# Mutating a minibinder against FabZ

The target is FabZ, a bacterial 3-hydroxyacyl-[acyl-carrier-protein] dehydratase: MRFILVDRIVSIEPGKQGSFVKNVSQSEDYFTDHFPQSPIMPGVLILESFDQAAQFFVARSHDFACYPELKQILRASFRHYVVPGDQLNIALQFMREDERGTVIKAHAQVDGRTMAEATLLFSLVQDNRDPESKAHCQRLGELYDLLSSDTVGRAWESLAHRF

The starting design is a 72-residue minibinder: SRRRRGRVDRTITVPARPGETLEETRIRALRAGDRAFLRAVRENPDAPVLEEILDLRIDEARATVTIRIIIR

Backbone model:
């Protein structure tokens, strides 16, 4: 089951940078490895949050004609524990694009402190590769419109399970 | 004995299971890293906050995911 790990798109400057929010909730299923005194958001889910943010950032930067597939995590570091009640401010920056793929730097902050960062390498999947790729780009466009609007909370569940 | 840089430095290659996508294989590899990190936290209850550093690559031709995990 895929978790919903981006709650809001704050801004996207196509081809340059993007800003996103994830609110970390105690009720979310990913706290199944319980420390009774100090539950910690797993690094895998922070990285999935970066990947989901990259879906919107890259697809929007290409007018939804393609989407990114993660090829490599060049480096990720987790310096401070993320816990329920934290609001992750996720920032993505375009670094470069060449024959190996698209490189994006990501970091997550809580109250200005960097909790995690990663450098990610993606390949781009064109929307015309197959019907599934076209449908994925269309869903990203629809969800992008929703997550960038004031009505996000009312419509989120009807679209989110398809992401 | 004290290692100045890391308490853990491991490289794990995870092959895809039958019927598993490489995305699912990547998630399994990252979950193994998370389990290693949680074990390190439990085994060092008096330590300051541990730092985790990792890299990961997907080898489509071999249908494997390789992750290196450093905990310090």
């Amino acid at each position: 089951m895929r978790f919903i790990l981006v709650d809001r798109i704050v801004s996207i400057e196509p081809g340059k940078q993007g800003s996103f929010v994830k609110n970390v909730s105690q009720s979310e299923d990913y706290f199944t490895d319980h420390f009774p005194q100090s539950p910690i958001m797993p690094g895998v889910l922070i990285l999935e949050s970066f990947d989901q943010a990259a879906q919107f950032f890259v697809a929007r930067s290409h007018d939804f004609a393609c989407y990114p597939e993660l090829k490599q995590i060049l480096r990720a570091s987790f310096r401070h524990y993320v816990v329920p009640g934290d609001q992750l401010n996720i920032a993505l920056q375009f670094m470069r694009e060449d024959e190996r793929g698209t490189v994006i730097k990501a970091h997550a902050q809580v109250d200005g402190r960097t909790m995690a960062e990663a450098t990610l390498l993606f390949s781009l999947v064109q929307d015309n590769r197959d019907p599934e790729s076209k449908a994925h780009c269309q869903r990203l466009g629809e969800l992008y419109d929703l997550l960038s609007s004031d009505t996000v909370g009312r419509a989120w569940e009807s679209l989110a399970h398809r992401f | 004995s004290r290692r100045r840089r890391g308490r853990v430095d491991r490289t794990i290659t995870v092959p895809a299971r039958p019927g598993e996508t490489l995305e699912e294989t990547r998630i399994r590899a990252l979950r193994a890293g998370d389990r290693a990190f949680l074990r390190a936290v439990r085994e060092n209850p008096d330590a300051p906050v541990l730092e985790e550093i990792l890299d990961l690559r997907i080898d489509e031709a071999r249908a494997t995911v390789t992750i290196r995990i450093i905990i310090r």

The site on FabZ includes an exposed strand edge from Glu69 to Phe78, a helix carrying hydrophobic Val44 and Leu47 beside acidic Glu48 and Asp51, and loops bearing His34, Phe35, Arg79 and Tyr81. The binder pairs its second strand with that edge and lays its helix across the neighbouring surface.

Every structure and outcome here is a prediction model's view of the interface, not a lab measurement. Each mutant is made from and compared with the current lead, initially the starting design. Residues belong to the binder unless marked as the target's.

## The paired strand and the helix beside it

With Leu54→Trp, predicted binding moves neither up nor down, and the mutation is not kept. This strand leucine touches FabZ's Leu47, Ile73, Ala76 and Phe78. Tryptophan keeps the backbone hydrogen bond to target Ala76 and rests against target Val44 and Phe78, apparently trading one hydrophobic fit for another.

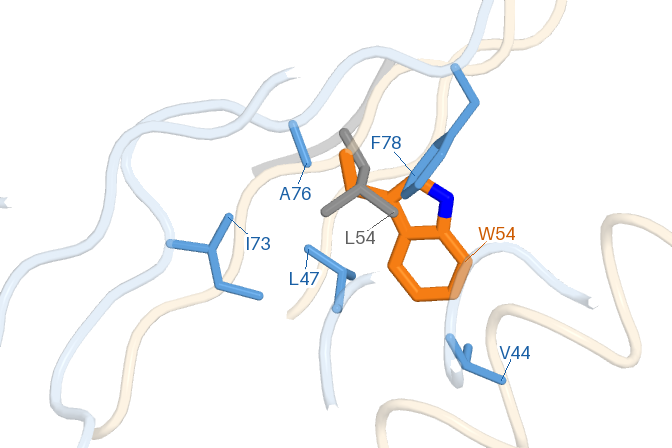
Leu54→Trp, with the old side chain in gray, the new one in orange, and target Val44, Leu47, Ile73, Ala76 and Phe78 in blue. These views use one predicted model apiece and draw its polar contacts as dashes; the discussion ignores those that don't recur across predictions.

The modelled interface for Leu30→Phe, Arg31→Lys, Glu51→Asp and Ile53→Lys is far worse than the current lead's, with no reliable placement on FabZ. In the lead, Leu30 sits against target Val44 and Leu47, Glu51 forms a salt bridge with target Arg79, and Ile53 leans on target Arg75. A lysine might repel that last arginine, but the four effects cannot be separated here.

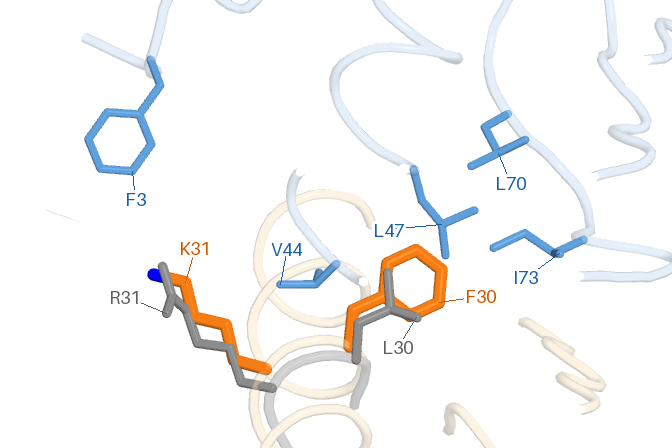
Leu30→Phe and Arg31→Lys near target Val44, Leu47, Leu70 and Ile73.

Leu38→Arg, Glu52→Ser, Leu56→Gly and Thr64→Ile are together very unfavorable for predicted binding, and the model cannot settle on a pose. Leu38 normally covers FabZ's Phe35, while Glu52 and Leu56 pair with its Phe78 and Ile73. Losing the leucines plausibly strips away hydrophobic contact, and glycine tends to loosen a strand.

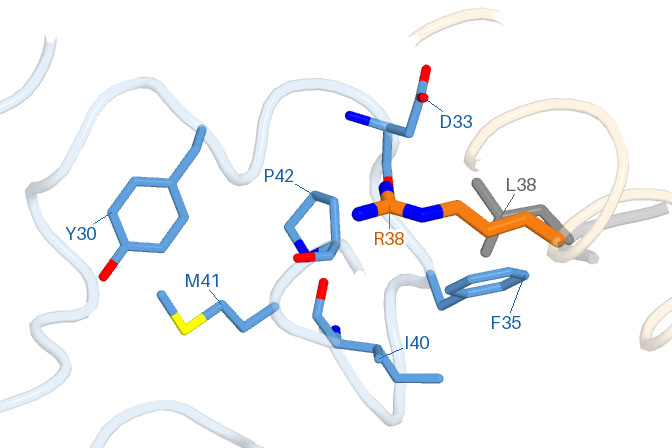
Leu38→Arg, overlaid on the lead's pose, near target Asp33, Phe35 and Pro42.

With Asp59→Asn alone, the binder is expected to fall far behind the current lead. It no longer docks convincingly, although Asp59 has no stable contact with FabZ to lose. The contacts do not explain this result.

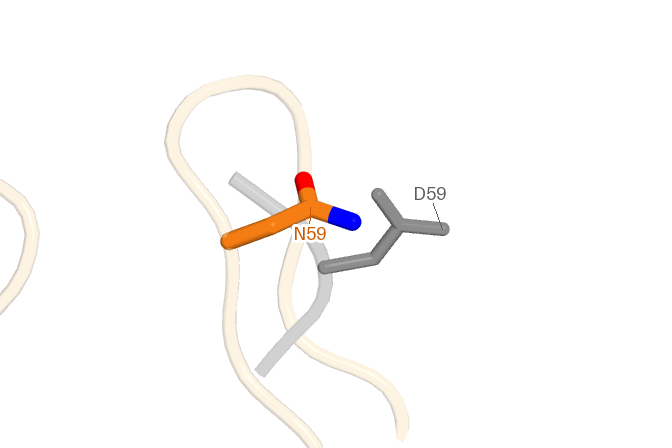
Asp59→Asn, overlaid on the lead's pose, with no target residue near enough to draw.

Computed engagement is sharply reduced by Leu50→Arg, Glu51→Pro, Ile53→Gln and Arg57→Tyr, which leave the binding mode uncertain. Leu50 and Arg57 only graze FabZ in the lead, whereas Glu51 and Ile53 meet its Arg79 and Arg75. Proline is one suspect, since it removes a complementary charge and lacks the backbone NH that strands use for pairing.

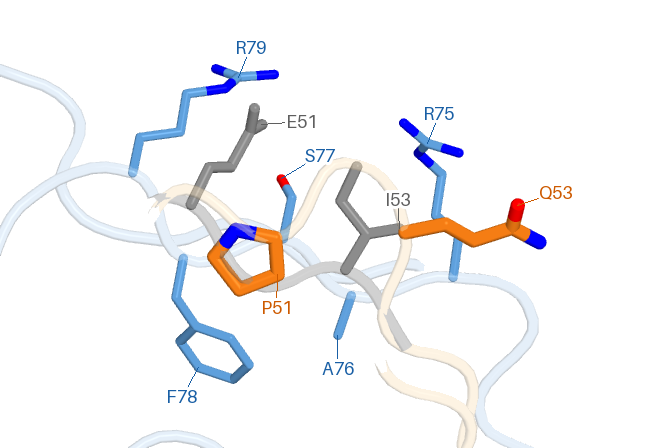
Glu51→Pro and Ile53→Gln, overlaid on the lead's pose, along target Arg75 to Arg79.

After Val41→Ile, Arg42→Glu, Glu52→Asp and Arg57→Phe, predicted binding moves steeply downward. Ile41 and Glu42 pick up contacts with FabZ's Ile40 and Phe35, but the backbone bond to its Phe78 passes from position 52 to Glu51. Glu51 lets go of target Arg79, and Ile53 of target Arg75. The strand seems to slip out of its original pairing.

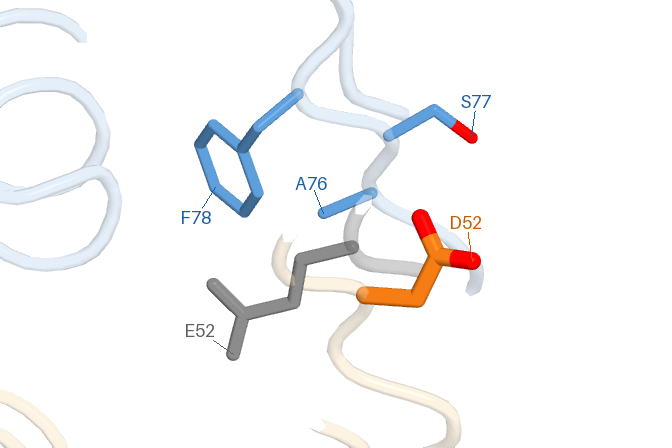
Glu52→Asp beside target Ala76, Ser77 and Phe78.

## Around FabZ's Val44 and the strand edge

The interface with Leu30→Lys is predicted to be much poorer than the current lead's, and no dependable pose emerges. Leucine lies against FabZ's Val44 and Leu47. Putting a charge on that greasy patch probably costs more than the nearby target Glu48 can repay.

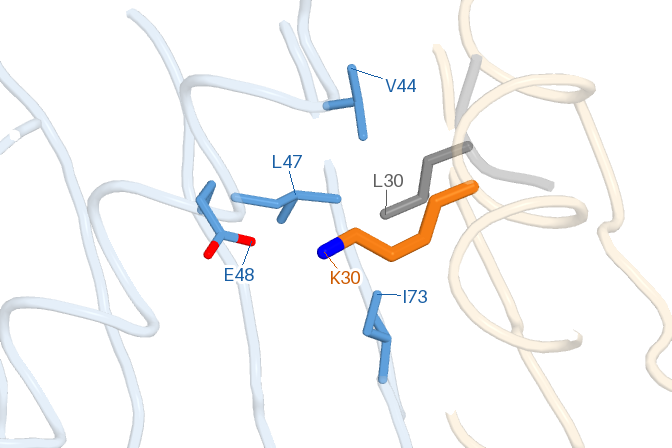
Leu30→Lys among target Val44, Leu47, Glu48 and Ile73.

Ile53→Phe is strongly unfavorable for modelled binding. The ring still lies on FabZ's Arg75, but Leu30 loses contact with target Leu47 and Glu51 no longer nestles against target Arg79. Isoleucine's β-branched shape may support the strand better, though these modest changes hardly explain so large a drop.

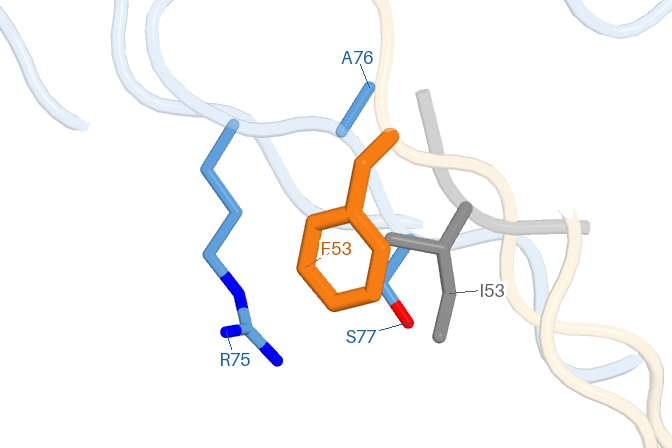
Ile53→Phe beside target Arg75, Ala76 and Ser77.

Carrying Arg26→Met, Leu30→Met, Leu50→Phe and Leu56→Gln, the binder is expected to trail the current lead badly, and its position on FabZ is unresolved. Methionine cannot replace Arg26's salt bridge to target Glu48, and glutamine puts a polar group where Leu56 touches target Ile73. Either could contribute, as could the other two mutations.

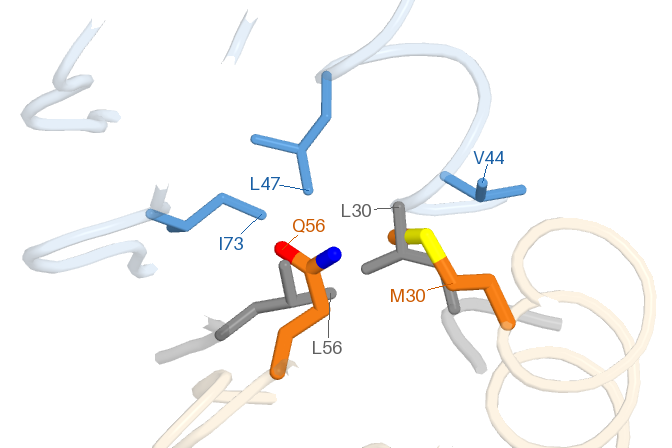
Leu30→Met and Leu56→Gln near target Val44, Leu47 and Ile73.

Predicted engagement is reduced with Leu30→Tyr, Leu38→Lys, Arg42→Phe and Ile58→Arg. The binder shifts, and Tyr30 meets FabZ's Gly43 and Val44 in place of its Val44 and Leu47. Lys38 still reaches target Phe35, but position 58 loses its backbone bond to target Lys71, and Arg26 its salt bridge to target Glu48. The shift may make room for the ring at the expense of those anchors.

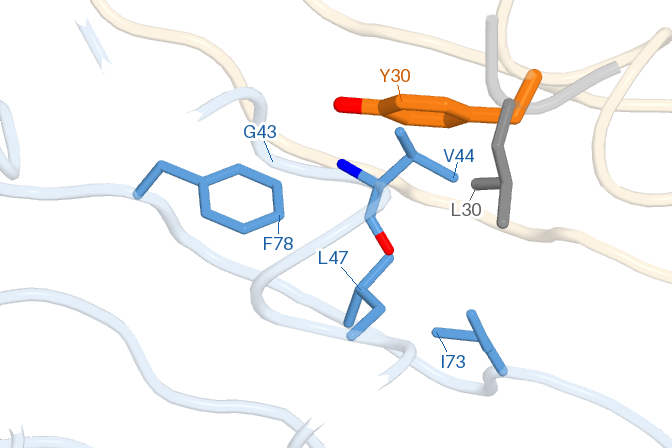
Leu30→Tyr among target Gly43, Val44, Leu47, Ile73 and Phe78.

Asp34→Gly moves modelled binding downward. The aspartate hydrogen-bonds to the backbone of FabZ's Gly43 and Val44, a natural job for a carboxylate near the start of a helix. Glycine only brushes the target, and it may also make the binder's own helix less stable.

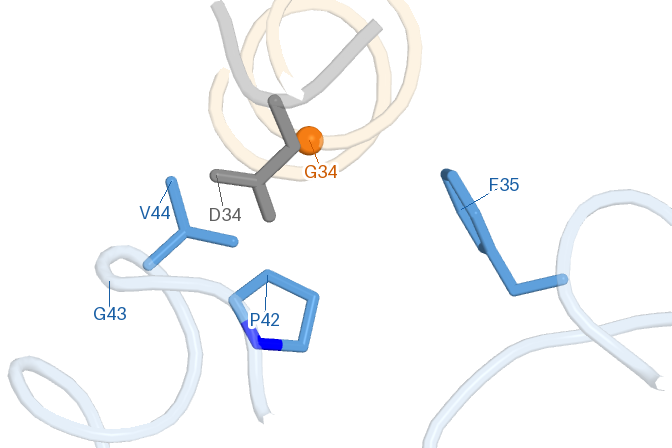
Asp34→Gly near target Phe35, Pro42, Gly43 and Val44.

The computed interface for Leu30→Phe alone is far worse than the current lead's, with no trustworthy pose. This mutation is therefore enough to cause a collapse like that of the earlier mutant containing it. Phenylalanine is hydrophobic too, so the patch at FabZ's Val44 and Leu47 seems to select for size and shape as well.

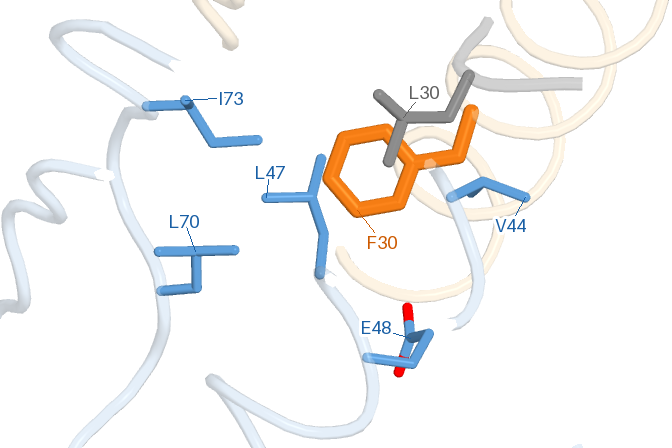
Leu30→Phe among target Val44, Leu47, Glu48, Leu70 and Ile73.

Asp34→Asn, Val49→Ile, Glu51→Asp and Leu56→Tyr are highly unfavorable for predicted binding, and the model cannot place the binder with confidence. The set neutralizes the group facing FabZ's Gly43 and Val44, shortens the acid reaching its Arg79, and adds bulk against its Tyr81 and Ile73. No single mutation can be blamed.

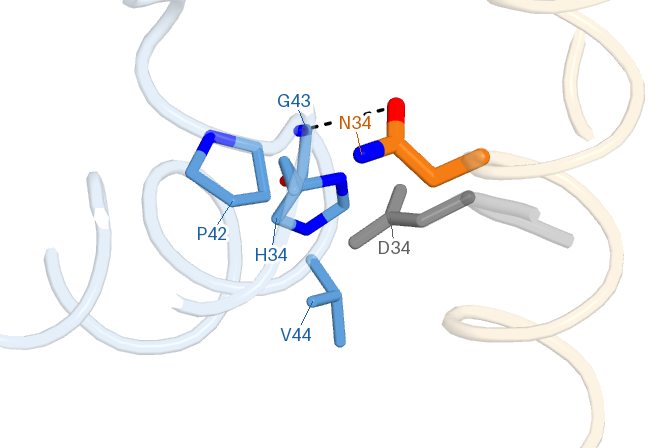
Asp34→Asn near target His34, Pro42, Gly43 and Val44.

With Glu52→Arg, the binder is expected to underperform the current lead by a wide margin, again without a clear pose. Glu52 both lies against FabZ's Phe78 and bonds to its backbone. Arginine could in principle make the same backbone bond, which points to its charge or length as the problem.

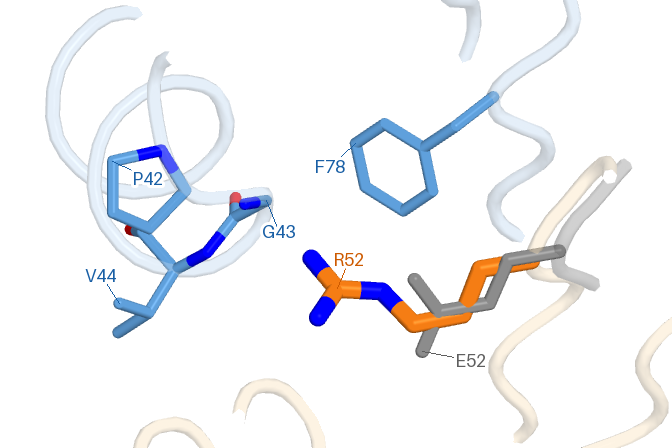
Glu52→Arg, overlaid on the lead's pose, near target Pro42, Gly43, Val44 and Phe78.

## Behind the interface and along its edges

Predicted engagement improves with Gly6→Ile, and this mutant replaces the starting design as the current lead. Position 6, on the first strand, has no lasting target contact before or after. Elsewhere, Asp34 gains a hydrogen bond to FabZ's His34 and Phe37 meets its Phe35, but the same changes accompany the neutral Leu54→Trp. The benefit may instead come from a strand-friendly residue steadying the binder's fold.

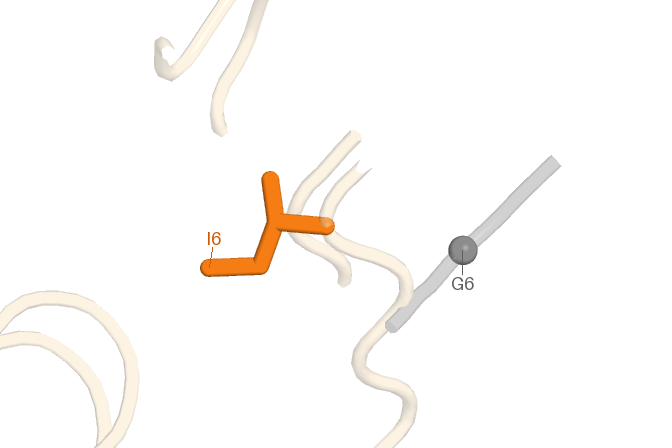
Gly6→Ile, with the unmutated binder overlaid on the mutant's pose and no target residue near enough to draw.

After Glu23→Lys, Leu54→Val, Asp55→Glu and Ile58→Val, modelled binding moves upward, and all four join Ile6 in the current lead. Lys23 forms a salt bridge with FabZ's Glu48, where glutamate offered a like charge, and Leu22 now touches target Glu69. Val54 and Val58 keep their backbone bonds, with Val54's side chain meeting target Phe78 in place of target Leu47 and Ile73. Glu55 stays peripheral. Charge matching and valine's liking for strands may both help.

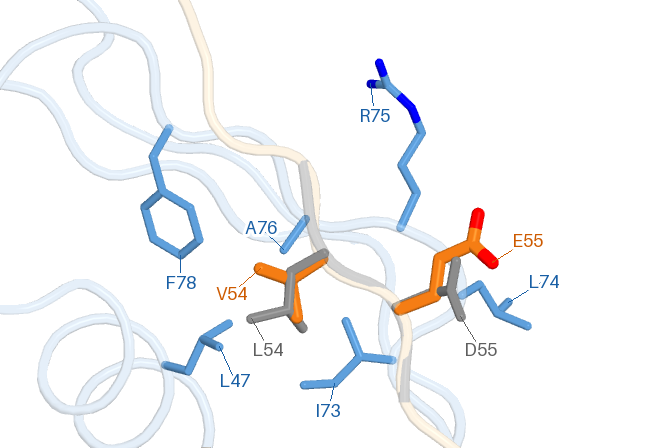
Leu54→Val and Asp55→Glu near target Leu47, Ile73, Leu74, Arg75, Ala76 and Phe78.

Glu51→Leu is unfavorable for predicted binding. In the current lead, the glutamate forms salt bridges with FabZ's Arg75 and Arg79 and a hydrogen bond to its Ser77. Leucine can do none of this, and it takes over Glu52's backbone bond to target Phe78. The acid may thus help keep the strands aligned.

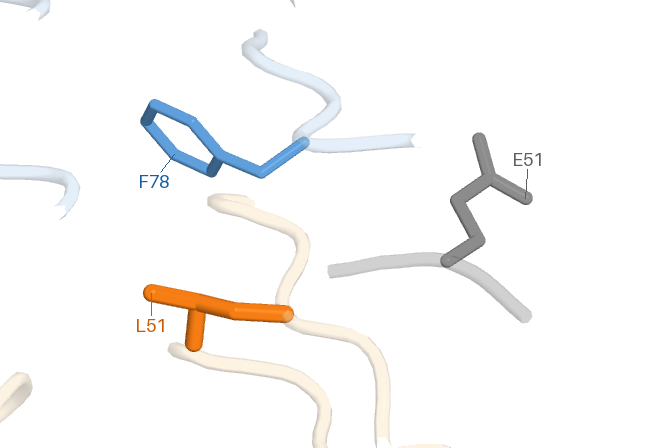
Glu51→Leu beside target Phe78, with the unmutated binder overlaid on the mutant's pose.

With Arg26→Met, Glu52→Gln, Glu55→Arg and Leu56→Val, the binder is expected to fall far short of the current lead. Gln52 and Val56 preserve their strand contacts, so charge is the likelier cause. Met26 gives up the salt bridges to FabZ's Glu48 and Asp51, Lys23 switches from the first of those acids to the second, and Arg55 brings a positive charge close to target Arg75.

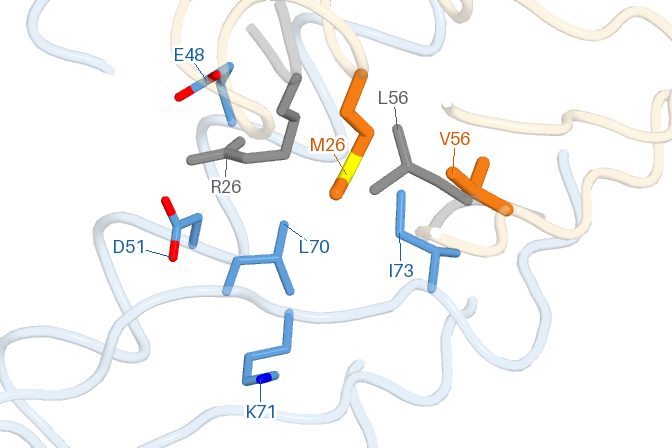
Arg26→Met and Leu56→Val near target Glu48, Asp51, Leu70, Lys71 and Ile73.

Computed engagement with Glu55→Ile is comparable to that of the current lead, which stays in place. Both side chains only skim FabZ's Ile73, Leu74 and Arg75. Glu60 gains a salt bridge to target Lys71 while Lys23 loses its bridge to target Glu48, suggesting that the latter is dispensable or can be offset.

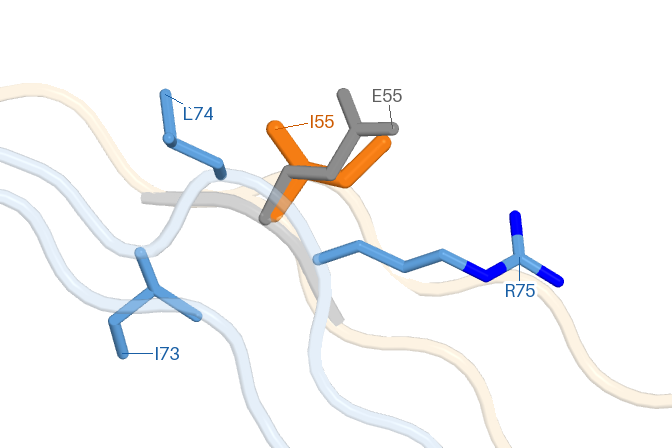
Glu55→Ile beside target Ile73, Leu74 and Arg75.

## The whole interface

The best design overall carries Gly6→Ile, Glu23→Lys, Leu54→Val, Asp55→Glu and Ile58→Val. It is predicted to bind better than the starting design, and its interface is modelled with confidence.

Its sequence is: SRRRRIRVDRTITVPARPGETLKETRIRALRAGDRAFLRAVRENPDAPVLEEIVELRVDEARATVTIRIIIR

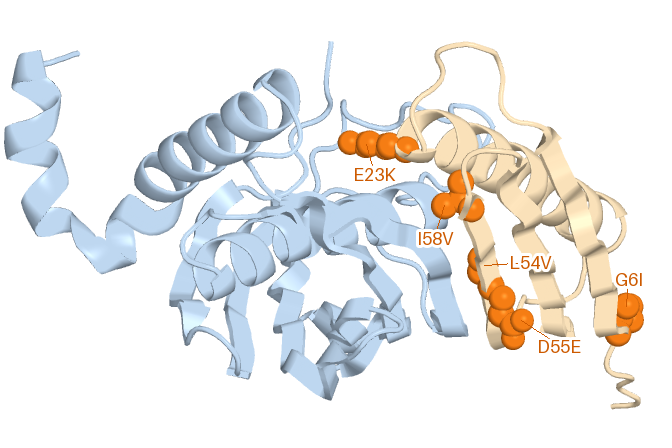
The final complex, with FabZ in pale blue, the binder in pale orange and the side chains that differ from the start as orange spheres.

The predictions favor a binder strand whose positions 52, 54, 56 and 58 pair with the backbone of FabZ's Phe78, Ala76, Ile73 and Lys71. Glutamate suits 52, and aliphatic side chains suit the other three, with some freedom of size at 54. Alongside them, the model prefers glutamate at 51 for the target's Arg75 and Arg79, and isoleucine at 53.

On the helix, it favors positive charge facing FabZ's Glu48 and Asp51, supplied by Arg26 and perhaps Lys23, though neither position is tested alone. It also favors leucine at 30 against target Val44, a hydrogen-bonding aspartate at 34, and hydrophobic residues over target Phe35 and Tyr81. Away from the contacts, isoleucine does better than glycine at 6, and aspartate much better than asparagine at 59.

The changes to avoid, by these predictions, are a ring or a positive charge at 30, glycine at 34, loss of the acid at 51, arginine at 52, phenylalanine at 53, and combinations that disturb the strand pairing.